Student: The target is a pentapeptide repeat-containing protein from Cyanophyceae: MNAEELLARYAAGERHFEAVNLARVSLAGANLSGINLDRANLVEANLSRANLSGASFQEANLARVNLTEADLSRAFMLKANLTESQLSSARLVGAVLVEANMSHAFLFEANLEDAKLTDALLVGAVLPDGTEQQSAKFP

The starting minibinder is: MRKIDVLRERVDELEDHGVAWGALEYIIEKDASDELVEILADAYMENSDDPEGVAIMREIIDEWRAA

Predicted structure:
């Protein structure tokens, strides 16, 4: 599936896009609030500045995704793969990141207020304050 | 009878509510602690824009809490 097809179907009211392949697509600045992308392949996609509030990425592959300045408030990211992702200045307020793999993610200035980080993996991640996490799991 | 068996018996009531269904399947698969069940269920009910899924989840969790 390409970006043009996704955006057209979303504009038509579709919200269920589980397991779709969107690897390397550009969706920068897109409004995709509430979209269900559970188990989707988004490896190396560009979602910078996208509105993804309330979106679902449960078990999605978001490795090396660009989410710079994206709105992920209240997103469901249970068991998502966010390895090496770009999350600087992302809004993650209230996001569910339980068991998410954020190893080596770049979270500089991200807002993690009220995020649920139980068992998330953060080894090598750059935290919102710019320090690097050495522990395998967020305390 | 274990509390988590309430969730096992009722999870399929959420089969048309994929986000909620996925959260409960994870809880069941992990044999999650009561604390983790509370965290995930409460987060789903607070964050979701699916009122039917929220209503079903609430009924299931209320029974689970009472067990």
């Amino acid at each position: 599936m390409n970006a043009e097809e996704l955006l057209a179907r979303y504009a038509a009211g579709e919200r269920h896009f589980e397991a779709v392949n969107l690897a390397r697509v550009s969706l920068a600045g897109a409004n995709l609030s509430g979209i269900n992308l559970d188990r989707a392949n988004l490896v190396e996609a560009n979602l910078s500045r996208a509105n993804l509030s309330g979106a679902s990425f449960q078990e999605a592959n978001l490795a090396r995704v660009n989410l710079t300045e994206a709105d992920l408030s209240r997103a469901f990211m249970l068991k998502a793969n966010l390895t090496e992702s770009q999350l600087s200045s992302a809004r993650l307020v209230g996001a569910v990141l339980v068991e998410a793999n954020m190893s080596h993610a770049f979270l500089f200035e991200a807002n993690l207020e009220d995020a649920k980080l139980t068992d998330a993996l953060l080894v090598g991640a750059v935290l919102p304050d710019g320090t690097e996490q050495q522990s395998a799991k967020f305390p | 009878m274990r509390k988590i068996d309430v969730l096992r018996e009722r999870v399929d009531e959420l089969e048309d509510h994929g986000v909620a269904w996925g959260a409960l399947e994870y809880i069941i698969e992990k044999d999650a602690s009561d604390e983790l069940v509370e965290i995930l269920a409460d987060a789903y009910m607070e964050n979701s824009d699916d009122p039917e899924g929220v209503a079903i989840m609430r009924e299931i969790i209320d029974e689970w809490r009472a067990a």

How does it sit?

Tutor: It binds in the model through helices 2 and 3, which lie across the target's loops. On helix 2, V19 rests against target S56 and F76, while Y26 and K30 both reach target E99. On helix 3, I39, L40 and Y44 meet target K116, V98 and F76 respectively, and N47 hydrogen-bonds to the target backbone. All structures and binding effects here are calculated and would need testing in the laboratory.

Student: With that as the template, the best design so far, what do the binder swaps Y26→F, K30→V and A43→Y do?

Tutor: They are predicted to be very harmful, leaving no reliable placement. Phenylalanine lacks the hydroxyl that hydrogen-bonds to target E99, and valine cannot replace the salt bridge from K30. Tyrosine may also crowd target F76 and V96, which A43 only grazes.

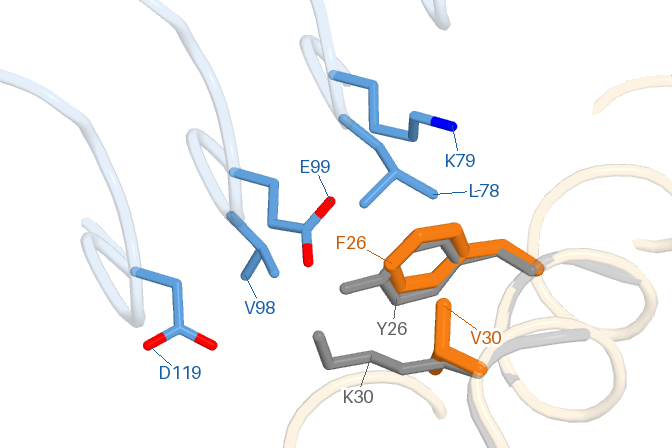
Y26→F and K30→V overlaid on the template's pose near target K79 and E99, with old side chains gray, new ones orange and target residues blue. The close-ups each come from a single predicted structure, whose polar contacts are dashed; the text counts only contacts that most of the models share.

Student: What about Y26→F with K30→R and I39→V?

Tutor: This variant is less likely to bind, by the model, and its position is uncertain. Arginine keeps the positive charge, but the hydroxyl is again missing, and valine offers target K116 less surface. The three effects cannot be separated.

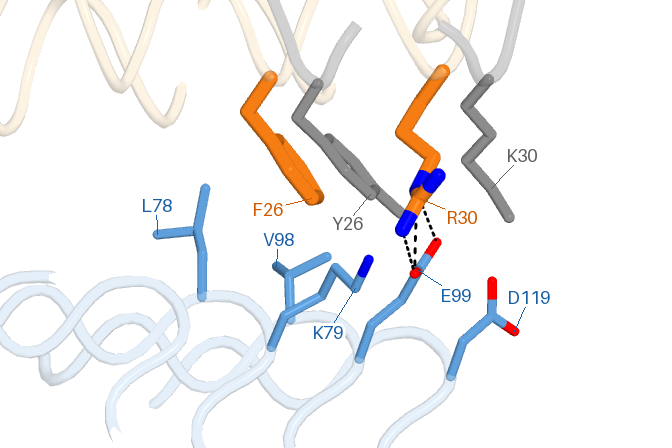
Y26→F and K30→R near target L78, K79 and E99.

Student: And L36→F alone?

Tutor: The swap is predicted to be very harmful. L36 only brushes target V98 and T118, yet with phenylalanine no convincing complex forms. The ring may not fit there, or may disturb the binder's own packing.

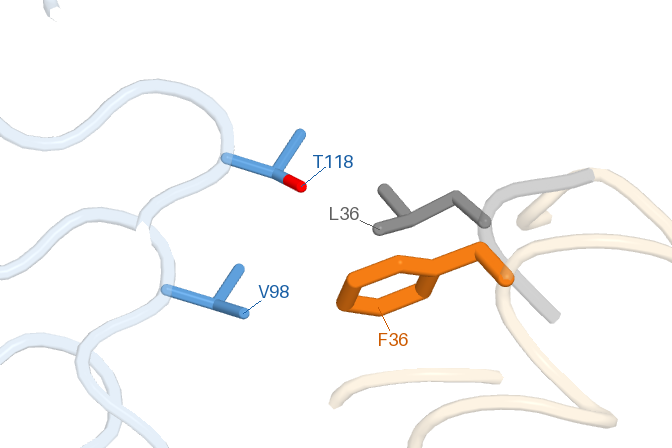
L36→F beside target V98 and T118.

Student: How do E15→R, V19→I and G22→F fare?

Tutor: Together they are predicted to be helpful, and this variant becomes the template. G22 hardly reaches target Q58 and L78, whereas F22 lies against both, plus R39 and E59. I19 keeps valine's contacts, including a backbone hydrogen bond to target Q58, and adds target N36. Position 15 makes no lasting contact either way. Filling empty space plausibly explains the gain, though no swap is tested alone.

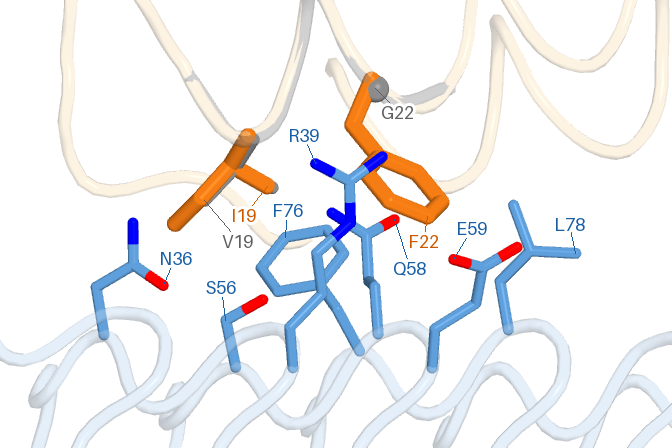
V19→I and G22→F among target N36, R39, Q58, E59 and L78.

Student: What happens with L40→K and Y44→E?

Tutor: Binding becomes much less likely, by the model, with no dependable pose. L40 covers target V98 and Y44 covers target F76. Charged side chains are probably poor partners for that hydrophobic patch.

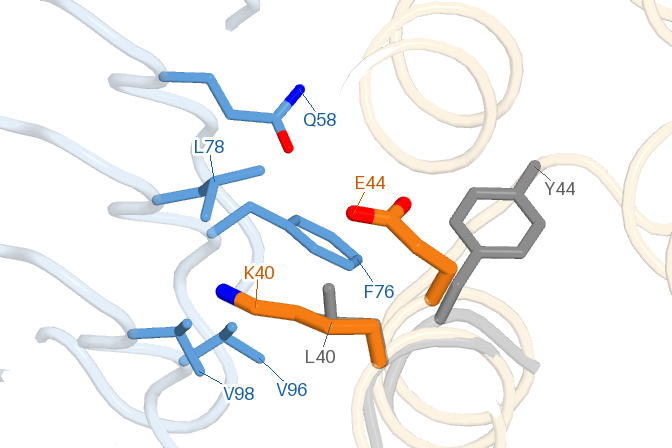
L40→K and Y44→E overlaid on the template's pose near target F76 and V98.

Student: And I19→M?

Tutor: It is predicted to be very harmful. Methionine still touches target N36, S56 and F76, but the backbone hydrogen bond to target Q58 disappears. Valine and isoleucine both branch close to the backbone, which may help seat it for that bond.

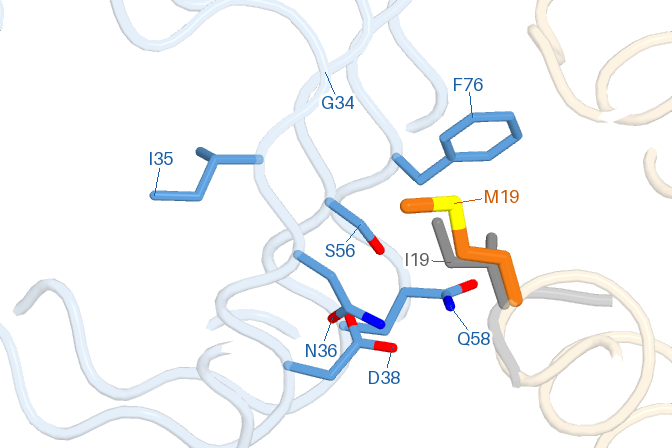
I19→M near target N36, S56, Q58 and F76.

Student: What about I39→Q with N47→D?

Tutor: By the model, this variant is far less likely to bind, and it finds no clear placement. N47 hydrogen-bonds to the backbone of target R74 and G94, and aspartate lacks its amide donor. Glutamine also puts a polar group where I39 meets target K116. Either could matter.

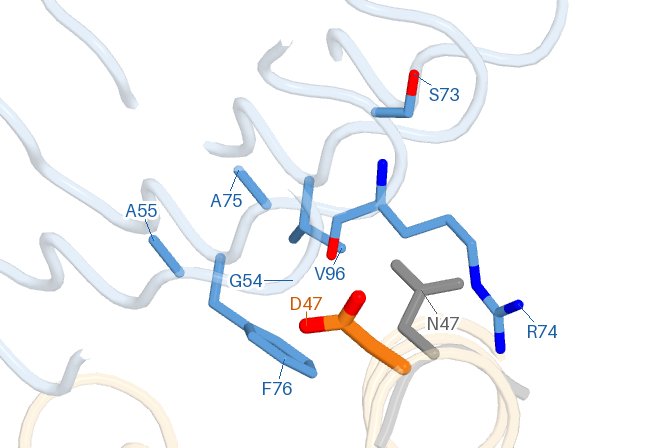
N47→D overlaid on the template's pose near target R74, A75 and F76.

Student: How does I39→W with E46→D do?

Tutor: The pair is predicted to be very harmful, with the docking left uncertain. Tryptophan may be too large beside target K116. E46 has no regular target partner, but aspartate could weaken its helix.

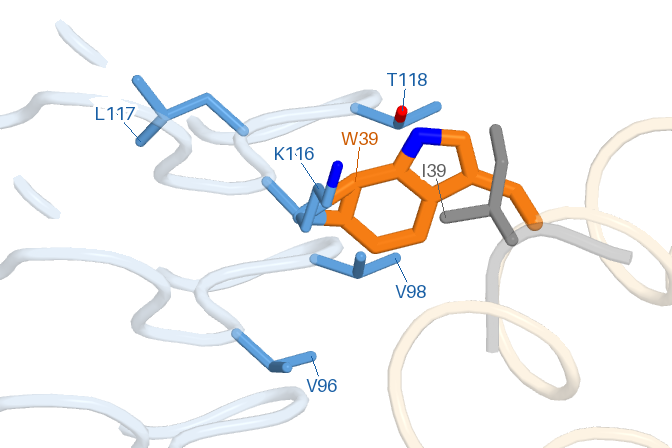
I39→W near target V98, K116 and T118.

Student: And W21→R?

Tutor: That variant is more likely to bind, by the model, and becomes the template. Neither side chain holds a contact with the target, so the contacts do not explain the gain.

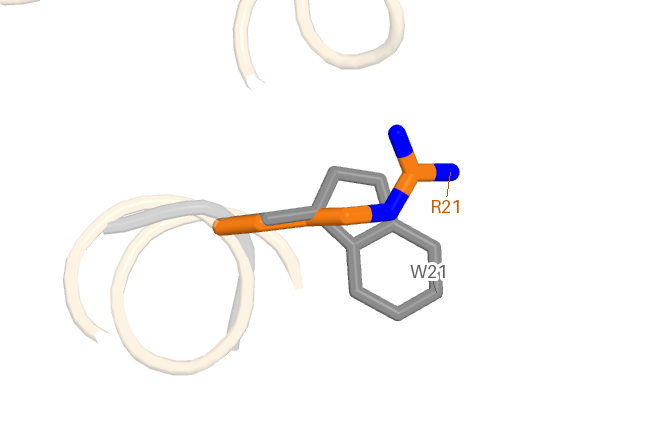
W21→R, with no target residue close enough to show.

Student: What do Y26→S and A43→K do?

Tutor: Their predicted effect is very harmful, and no trustworthy pose remains. Y26 spans target L78, K79, V98 and E99, and serine is probably too short to cover them or keep the hydrogen bond. Lysine brings length and charge beside hydrophobic target F76 and V96.

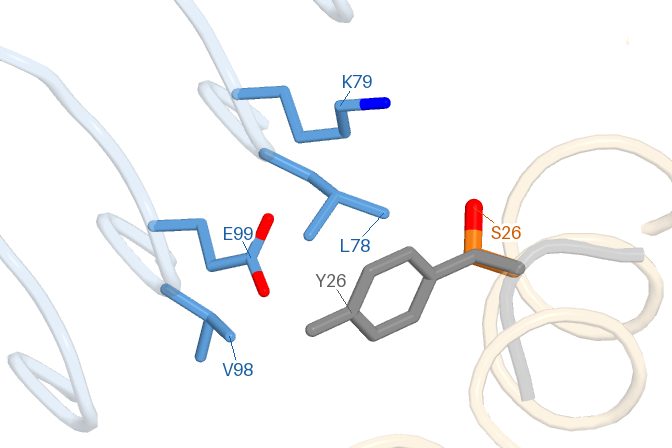
Y26→S overlaid on the template's pose near target L78, K79, V98 and E99.

Student: What about I19→L with A43→V?

Tutor: The variant is much less likely to bind, by the model, and lacks a settled position. Leucine, like methionine, has no branch next to the backbone and may sit differently against target S56 and F76. Valine's extra bulk at 43 could equally be responsible.

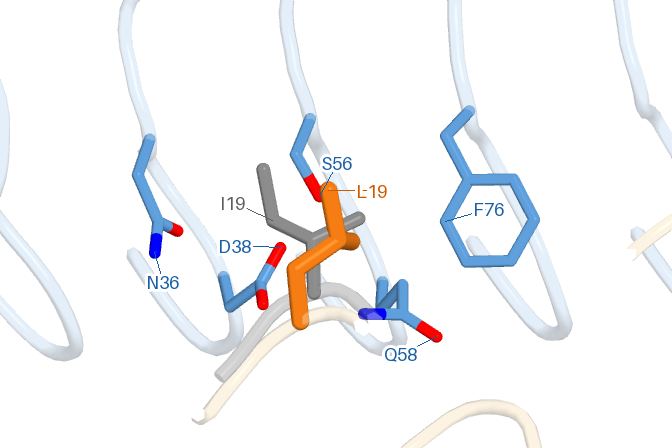
I19→L near target N36, S56, Q58 and F76.

Student: And N47→S alone?

Tutor: It is predicted to be very harmful. Serine still touches target F76 but loses the contact with target R74 and the hydrogen bonds to R74 and G94. This suggests the site needs asparagine's reach as well as its amide.

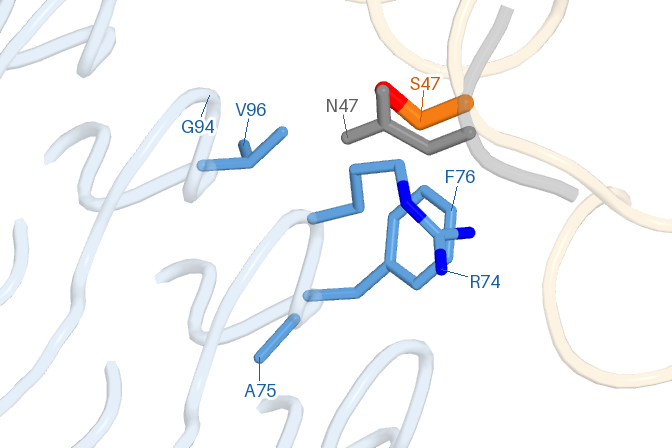
N47→S near target R74, F76 and G94.

Student: How do G18→P and P51→E fare?

Tutor: They make binding more likely, by the model, and join the template. P18 rests against target H16, where glycine has no steady partner, and may stiffen the start of helix 2. Position 51 stays out of contact, though its share of the gain is unknown.

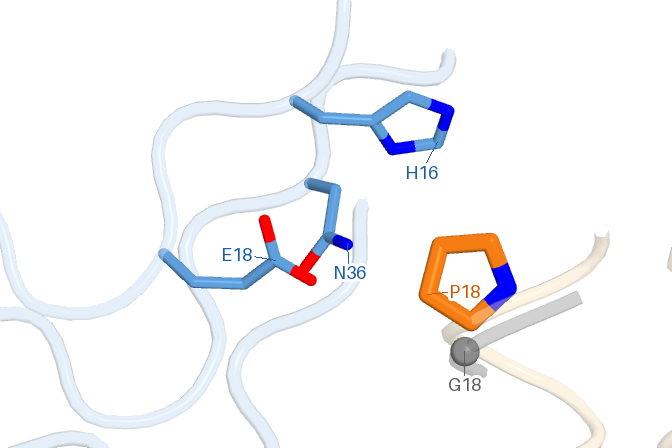
G18→P near target H16, E18 and N36.

Student: What about L24→V and I27→L?

Tutor: This pair is predicted to be helpful and is carried forward. Neither position engages the target consistently, before or after. Better packing within the binder is possible, but the contacts offer no explanation.

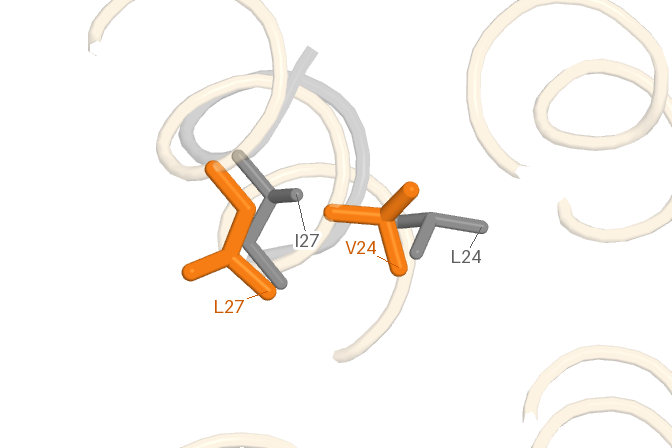
L24→V and I27→L, with no target residue near enough to draw.

Student: And F22→N with A43→I?

Tutor: Binding is far less likely, by the model, with no credible pose. Asparagine probably cannot fill the space F22 occupies among target R39, Q58, E59 and L78, while isoleucine may crowd target F76 and V96.

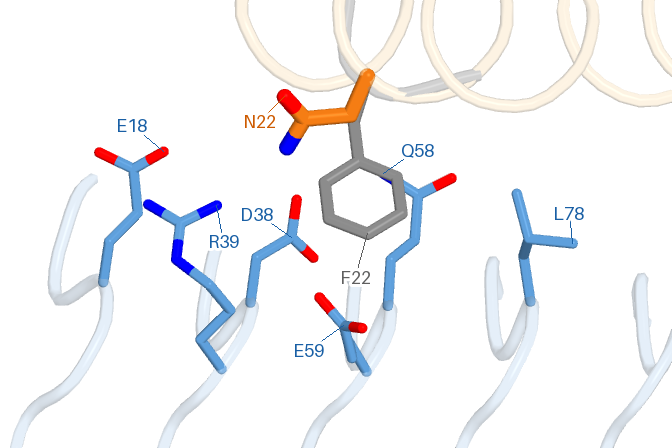
F22→N overlaid on the template's pose near target R39, Q58, E59 and L78.

Student: What happens with A23→D, I39→L and L40→Y?

Tutor: The combination is predicted to be very harmful, leaving the arrangement unresolved. A23 skims target Q58 and L78, where aspartate might bury a charge. Tyrosine may overfill L40's place against target L78 and V98, and leucine reshapes the contact with target K116.

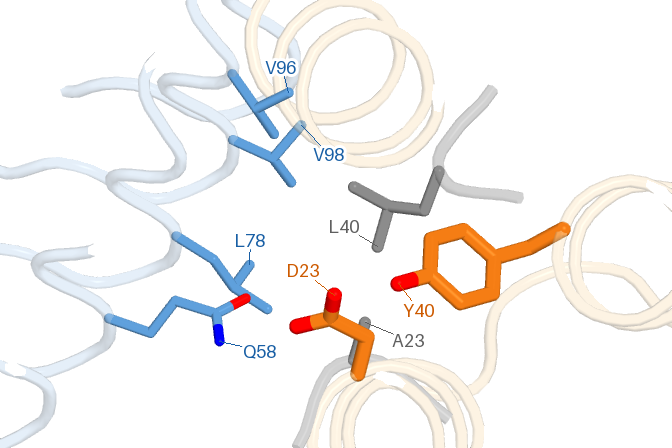
L40→Y and A23→D overlaid on the template's pose near target Q58, L78 and V98.

Student: And F22→M with L36→W?

Tutor: This variant is much less likely to bind, by the model, and cannot be placed with confidence. Methionine lacks the flat ring that lies against target R39 and L78. However, an aromatic residue at 36 is already predicted to be harmful alone, so tryptophan could account for the result.

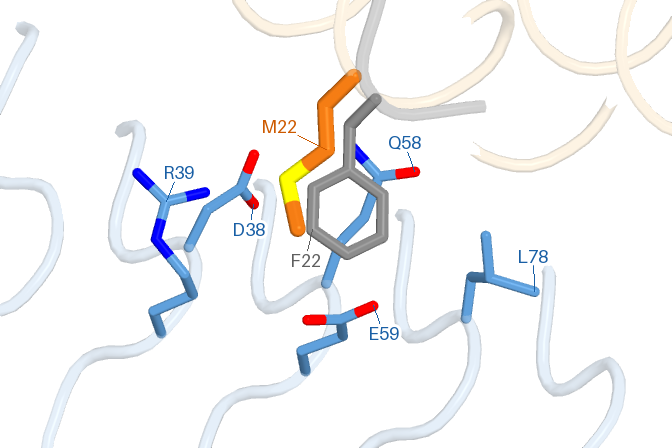
F22→M near target R39, Q58, E59 and L78.

Student: Which design comes out best overall?

Tutor: The one carrying E15→R, G18→P, V19→I, W21→R, G22→F, L24→V, I27→L and P51→E. By the model, it is far more likely to bind than the starting design, and its interface is predicted with confidence.

Its sequence is: MRKIDVLRERVDELRDHPIARFAVEYLIEKDASDELVEILADAYMENSDDEEGVAIMREIIDEWRAA

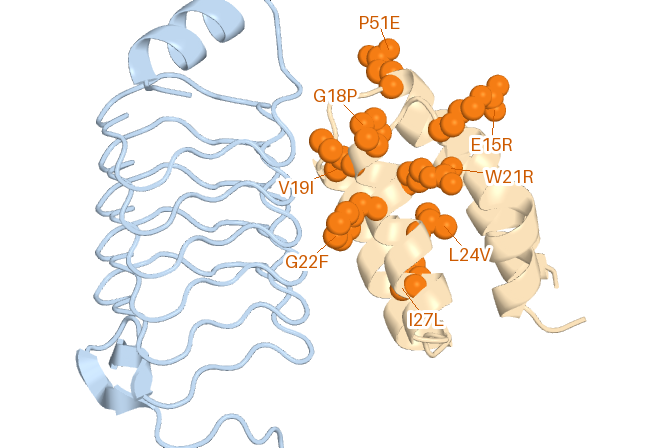
The final complex, with the target pale blue, the binder pale orange and changed side chains as orange spheres.

Student: So what does this target want from a binder?

Tutor: The predictions favor a close-fitting, largely hydrophobic face with specific polar anchors. On helix 2, that means P18 by target H16, a beta-branched residue such as isoleucine at 19, and F22 between target R39 and L78, with Y26 and K30 bonding to target E99. On helix 3, it means I39 against target K116, L40 and Y44 over target L78, V98 and F76, and N47 bonding to the target backbone.

Single swaps argue most directly against methionine at 19, phenylalanine at 36 and serine at 47. Combined swaps suggest, less certainly, keeping A43 small, preserving the rings at 22 and 26, and avoiding charges at 23, 40 and 44. Away from the interface, the predictions also favor R21 and the pairing of V24 with L27.